User: The target is a cupin type-2 domain-containing protein.

Target sequence: MSLATRAAAPQFDIDGYEVHPLAVPSRGSSELAVWSISANPGAASVPHQHDREVVFVVVSGRMVARIDGERFEAAPGDAIIVPPKTDFALSNASADEPASLTVATTVGMQATVDGNSFPPPWTL

Starting minibinder sequence: SVKEAITNHLQYAKYYFKGKLTEDEKREVDYLLKIKDSLSQEEALQRIRRILMRAYERHKSRGVQAVLKWVEADIEEVRRRN

The predicted pose of the binder on its target:
């Protein structure tokens, strides 16, 4: 039995997102990688792909996902399911309110950005 | 492998820490990505370490600190093998 606290987690800040690993290999998981995202108002990610399915569950606020060019707006409790090798971008739907998500994928997932593949550091 | 780790550290600096790097540091990351295979592993890691140490001193990011610790562990690994 193990507990990985948010307070002890590293924090990664990118494009208006604050990312905290939760359950990842360096913190004791072996099969699943789980992290949280806090999205500042107006936050938007660069387009990218993942070589594994990635699921985003909205905890608070509202998010917009663009998946293979199709736009989806998600509210608290909704799940955004991104298939492998699928063009994806995430943004906060609000210019005024923060949003938050819990994200899960499998250990070993590689992100591809601008033709370069690497494991995001918060999944290690 | 240390070779793969070097590439990952540079990609992290390029895509995830870019807002914490000076313009000169961003250019050095891009340059290192181009020439990393012609440098010794220790030289590449030491250049990455310097960039991340300076970024950490300015911003105190826990994410930069975590990657910096990985870079330092890789340097020790290279030294143990050589």
């Amino acid at each position: 039995m193990s507990l990985a606290t948010r307070a002890a987690a590293p924090q990664f800040d990118i494009d208006g997102y604050e990312v905290h690993p939760l359950a990842v290999p360096s913190r004791g998981s072996s099969e699943l990688a789980v992290w949280s995202i806090s999205a500042n108002p107006g936050a938007a990610s660069v387009p990218h792909q993942h070589d594994r399915e990635v699921v985003f569950v909205v905890v608070s606020g509202r998010m917009v996902a663009r998946i293979d060019g199709e736009r989806f707006e998600a509210a608290p409790g909704d799940a955004i399911i991104v298939p492998p090798k699928t063009d994806f971008a995430l943004s906060n739907a609000s210019a005024d309110e923060p949003a938050s998500l819990t994200v899960a994928t499998t250990v070993g997932m590689q992100a591809t950005v601008d033709g370069n593949s690497f494991p995001p550091p918060w999944t290690l | 492998s240390v070779k793969e780790a070097i590439t990952n550290h540079l990609q992290y600096a390029k895509y995830y820490f870019k807002g914490k790097l000076t313009e000169d540091e961003k250019r050095e990351v891009d340059y290192l990505l181009k020439i990393k295979d012609s440098l010794s592993q220790e030289e590449a890691l030491q250049r990455i370490r310097r960039i991340l140490m300076r970024a950490y001193e300015r911003h105190k990011s826990r994410g930069v600190q975590a990657v910096l610790k990985w870079v330092e562990a890789d340097i020790e690994e290279v030294r143990r093998r050589n």

All structures and binding effects here are predicted by computation, not measured in experiments.

What does W70->R in the binder's helix 4 do?

Expert: This variant ranks higher. W70 lies against the target's P121 and L124, whereas R70 donates a hydrogen bond to the backbone of P121. A flexible polar side chain may suit that carbonyl better than a rigid ring does. R70 becomes part of the parent sequence.

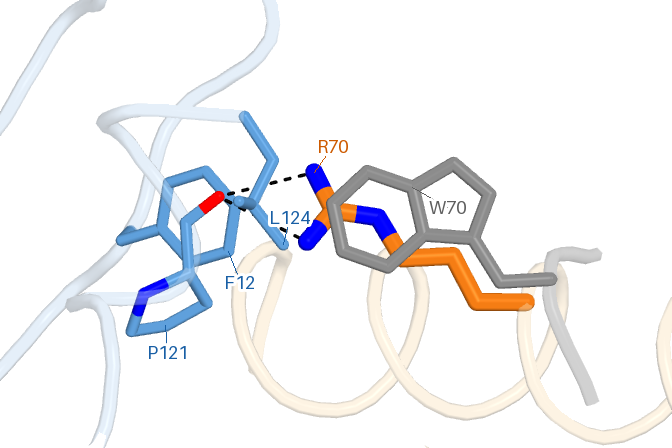
W70->R, with the old side chain in gray, the new one in orange, and target residues F12, P121 and L124 in blue. In every panel, a dashed line is a polar contact in that particular model; a bond that most other predictions lack is treated as absent in the text.

User: What about Y16->V in helix 1?

Expert: It is predicted to bind far better, and is carried forward. Y16 touches target residues I14, F118, P121 and W122, while valine keeps only the last two. However, the binder's K18 and K20 gain salt bridges to target D15 and D13, respectively. The smaller residue plausibly lets the helix settle where these charges can pair.

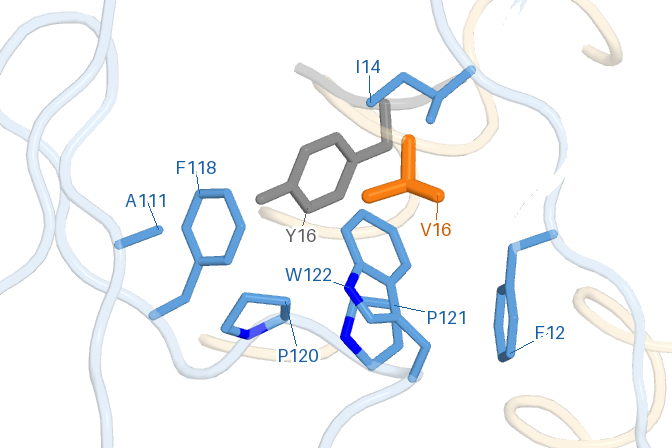
Y16->V among target residues including I14, F118, P121 and W122.

User: And Y15->Q, next door?

Expert: The predicted effect is negative, so Y15 stays. Its ring covers target V113, D114 and F118, and it hydrogen-bonds to D114 and N116. Glutamine still meets V113 and F118 but makes neither bond, perhaps for lack of reach. The binder's R62 also loses a hydrogen bond to the target backbone at A7.

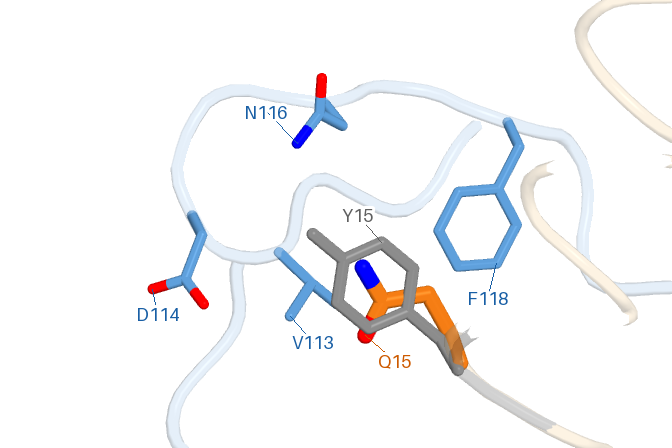
Y15->Q beside target V113, D114, N116 and F118.

User: How does F17->Y in the same helix fare?

Expert: It ranks lower than the parent sequence. Either ring rests on the target's F12, and the binder's Y15 gains packing against target N116, so the contacts do not explain the cost of the added hydroxyl.

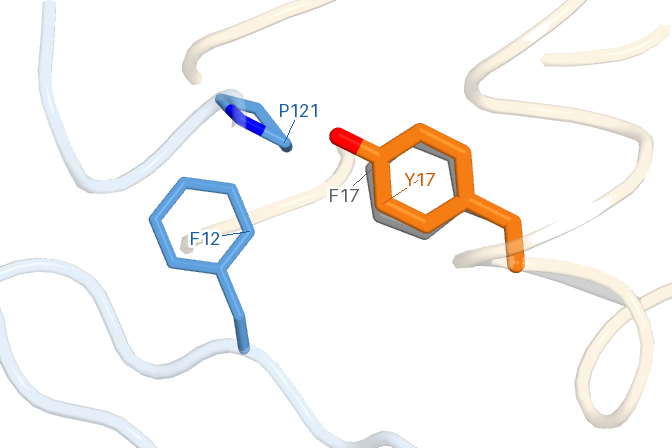
F17->Y with target F12 and P121.

User: What happens with V67->Y in helix 4?

Expert: This substitution is predicted to be strongly deleterious. V67 only grazes target F12 and P121, and tyrosine finds no lasting contact with the target. The large ring may fit poorly in the space valine occupies, though the contacts leave the cause open.

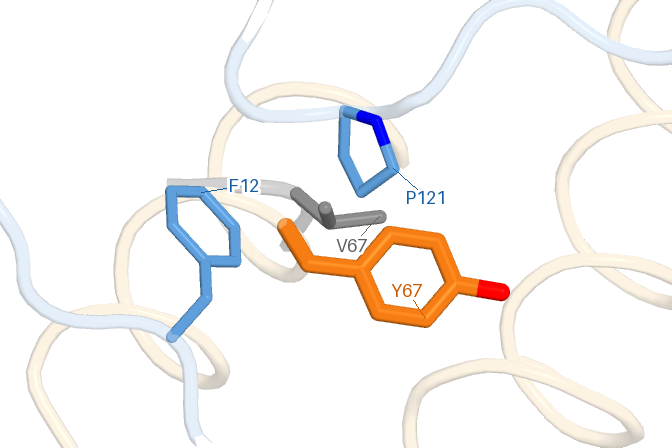
V67->Y near target F12 and P121.

User: Back in helix 1, what does V16->F do?

Expert: The variant ranks far lower, and valine remains. Phenylalanine adds target I14 and F118 to valine's contacts with P121 and W122, giving it the same partners tyrosine has here. Touching more residues need not mean fitting better: an aromatic ring may crowd this part of the interface.

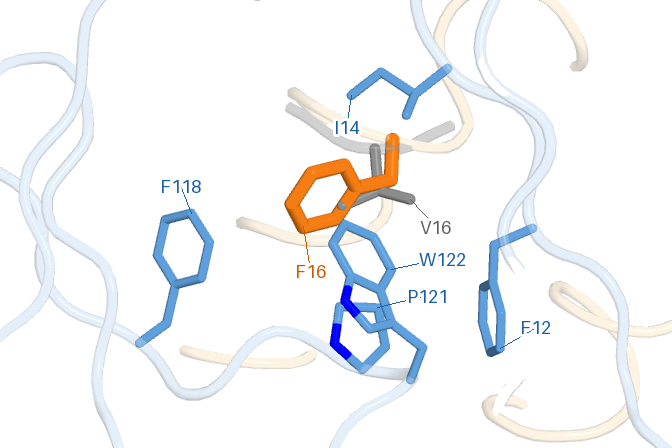
V16->F amid target F12, I14, F118, P121 and W122.

User: And N8->D, earlier in that helix?

Expert: It is predicted to be neutral, and the parent sequence keeps N8. The two side chains are similar in size and both sit against target P119, a contact that seems indifferent to the added charge.

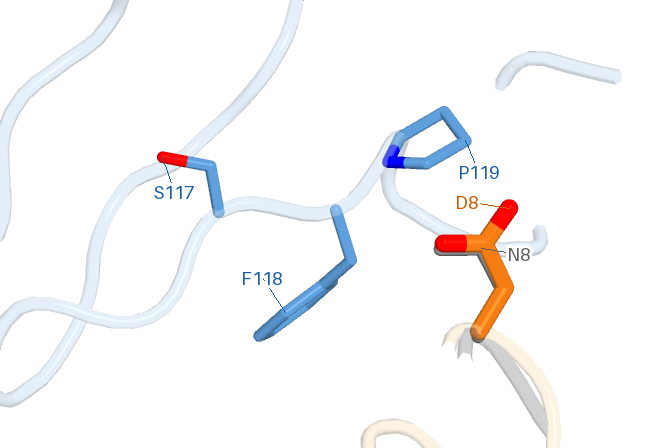
N8->D alongside target S117, F118 and P119.

User: What is the effect of K20->L, toward the other end of helix 1?

Expert: It is predicted to be tolerated, ranking about level, and is not adopted. Leucine gives up lysine's salt bridge to target D13 and finds no stable partner, while binder Y15 gains packing on target N116. The bridge may contribute little on balance, as is common when water competes for the charges.

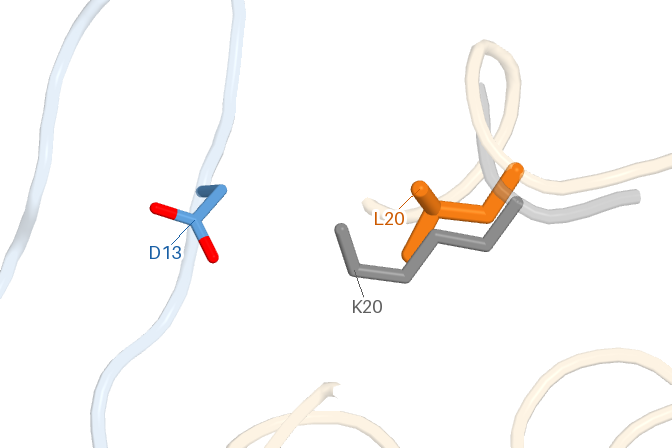
K20->L opposite target D13.

User: How about V16->K?

Expert: That is predicted to be severely damaging. Valine nestles against target P121 and W122, but the lysine variant cannot be placed on the target with confidence, so its contacts are unknown. A long, charged side chain probably suits this nonpolar patch poorly.

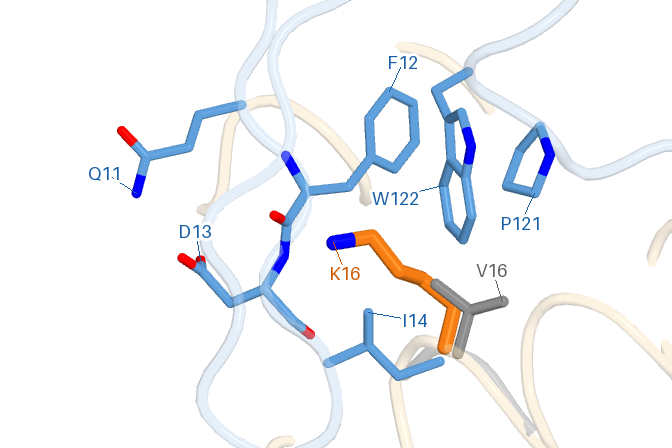
V16->K, overlaid on the parent sequence's pose, with target residues including I14, P121 and W122.

User: What does G63->N in helix 4 do?

Expert: It is predicted to bind far worse. G63 forms a backbone-to-backbone hydrogen bond with target Q11. Asparagine instead contacts target F12 and bonds to the backbone of D13. Helix 1 suffers too: binder V16, F17 and K20 lose their contacts with target W122, F12 and D13, respectively.

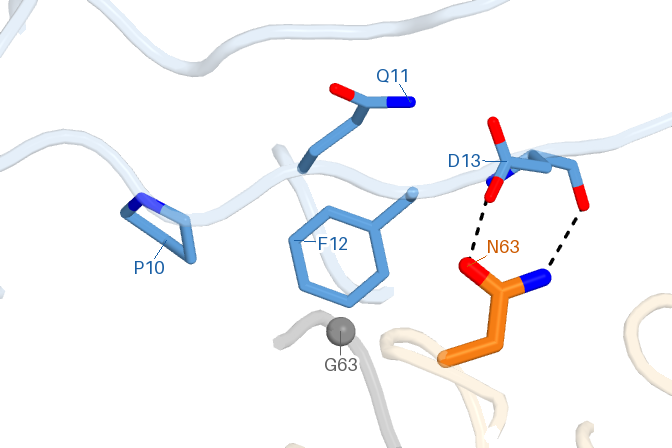
G63->N against target P10, Q11, F12 and D13.

User: And G63->S?

Expert: This also ranks far lower, so G63 stays. Serine trades the bond to target Q11 for the same contacts asparagine makes, and the same helix 1 interactions disappear. New packing of binder R62 on target Q11, and binder A66 on target F12, does not compensate. Even a small side chain appears to prevent the close backbone approach that glycine allows.

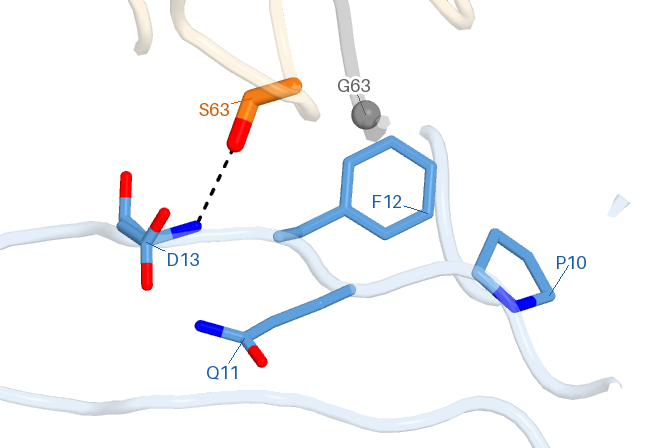
G63->S with the target stretch from P10 to D13.

User: Returning to helix 1, how does Y15->M compare?

Expert: It is predicted to be deleterious. Methionine preserves the nonpolar contacts with target V113 and F118, but has no hydroxyl to replace tyrosine's bonds to D114 and N116. The salt bridge from binder K18 to target D15 is lost as well.

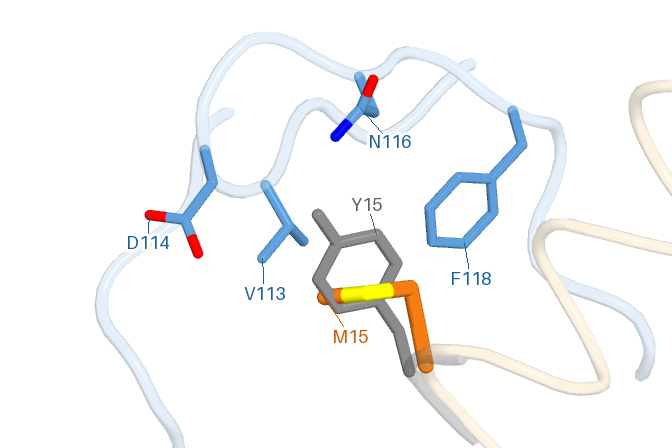
Y15->M facing target V113, D114, N116 and F118.

User: What about Y15->L?

Expert: The predicted effect is strongly negative, and Y15 is retained. Leucine reaches only target F118, losing V113 along with the bonds to D114 and N116. Hydrophobicity alone seems insufficient where tyrosine offers both length and a polar tip.

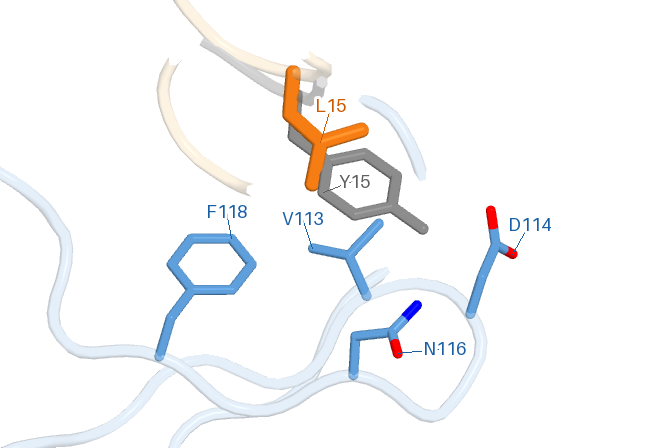
Y15->L near target V113, D114, N116 and F118.

User: What happens with Q11->Y in the binder's helix 1?

Expert: It is predicted to be beneficial and joins the parent sequence. Glutamine lies against target N116 and F118; tyrosine keeps both contacts and adds a hydrogen bond to N116. A flat ring that also carries a polar group likely suits this mixed polar and aromatic strand surface.

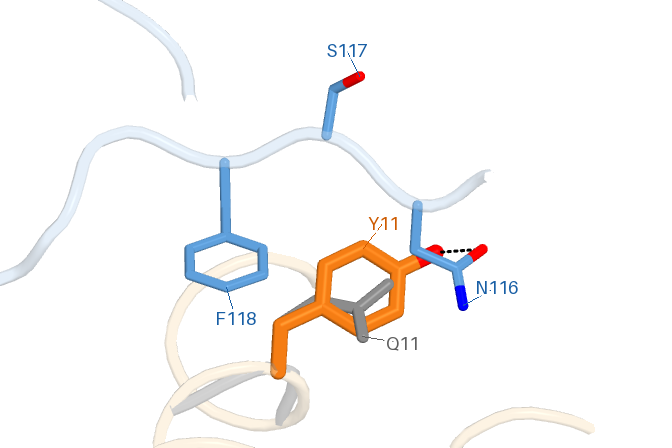
Binder Q11->Y beside target N116, S117 and F118.

User: With Y11 in place, what does Y15->M do?

Expert: The variant ranks lower than the new parent sequence. Methionine now touches only target F118, without tyrosine's packing on V113 or its bonds to D114 and N116. Binder K18 also loses its salt bridge to target D15, and binder R62 its bond to the backbone of target A8. Y11 apparently cannot stand in for Y15.

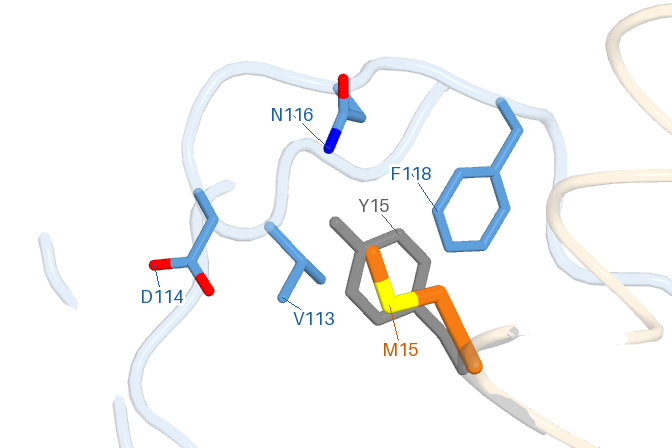
Y15->M in the Y11 background, with target V113, D114, N116 and F118.

User: And A66->F in helix 4?

Expert: It is predicted to be advantageous and is kept. Alanine scarcely reaches target P10 and F12, whereas phenylalanine packs against both and extends to S26 and L124. Binder Y12 also gains contact with target L124, although R70 loses its bond to the target's P121 backbone. Filling this largely nonpolar space plausibly outweighs that loss.

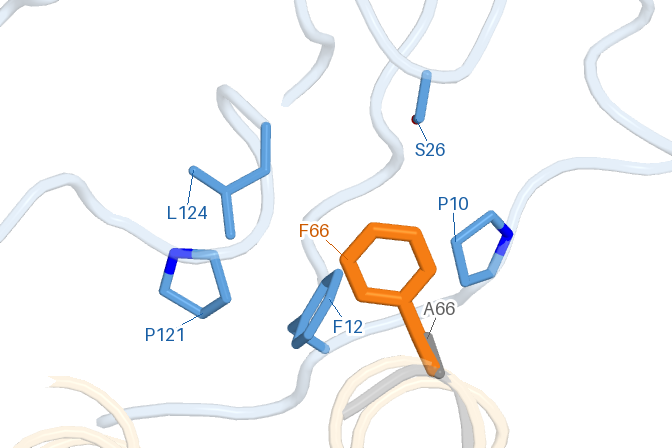
A66->F among target P10, F12, S26, P121 and L124.

User: How does V16->Y in helix 1 fare in this background?

Expert: It is predicted to bind worse, so V16 stays. Tyrosine adds target I14 and F118 to valine's partners, while binder Y12 gains packing on target P119 and binder R62 a hydrogen bond to target Q11. But R62 loses its bond to the backbone of target A7, and the binder's K18 and K20 salt bridges both break. This again suggests that bulk at position 16 disturbs how the helix sits.

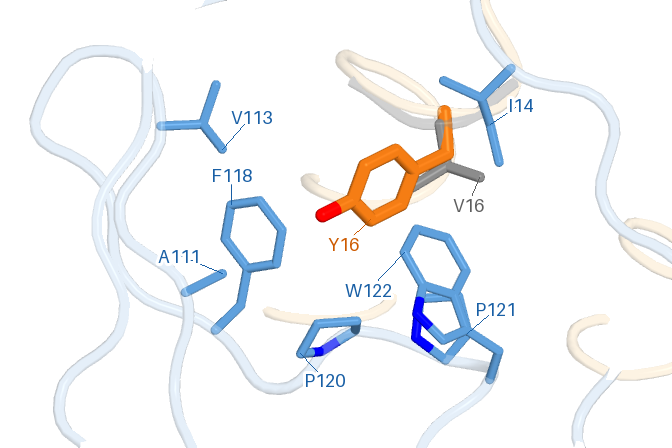
V16->Y surrounded by target residues including I14, F118, P121 and W122.

User: Which design ranks highest overall?

Expert: The one combining W70->R, Y16->V, Q11->Y and A66->F. It ranks far above the start, and its interface is predicted with confidence.

Final sequence: SVKEAITNHLYYAKYVFKGKLTEDEKREVDYLLKIKDSLSQEEALQRIRRILMRAYERHKSRGVQFVLKRVEADIEEVRRRN

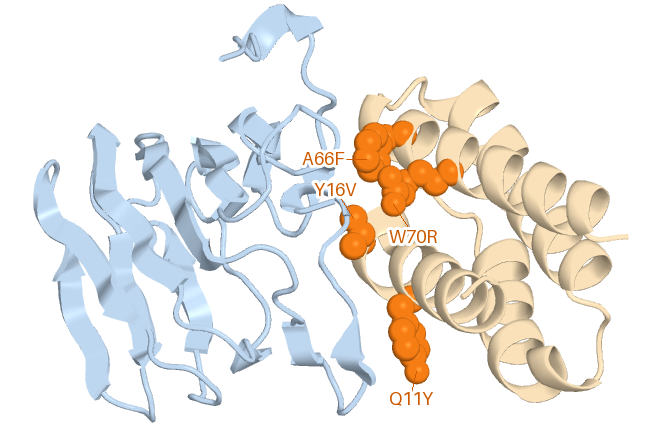
The final complex, with the target in pale blue, the binder in pale orange, and side chains that differ from the start as orange spheres.

User: What does this target want from a binder?

Expert: On helix 1, the predictions favor tyrosines at 11 and 15, which both pack against target F118 and hydrogen-bond to N116. They prefer compact, nonpolar valine at 16, against target P121 and W122, and phenylalanine over tyrosine at 17, against target F12. Binder Y12 contacts target F118, P119, P121 and L124, but no variant tests it. Positions 8 and 20 each tolerate the one substitution tried.

On helix 4, they favor glycine at 63 for its backbone bond to target Q11, and phenylalanine at 66 to span target P10, F12, S26 and L124. Arginine outranks tryptophan at 70, although in the final model it rests on target L124 without its earlier hydrogen bond. Binder R62, also untested, bonds to the target backbone from A7 to A9.

The predictions argue against aromatic rings or lysine at 16, replacing the tyrosine at 15, adding a side chain at 63, and a bulky tyrosine at 67.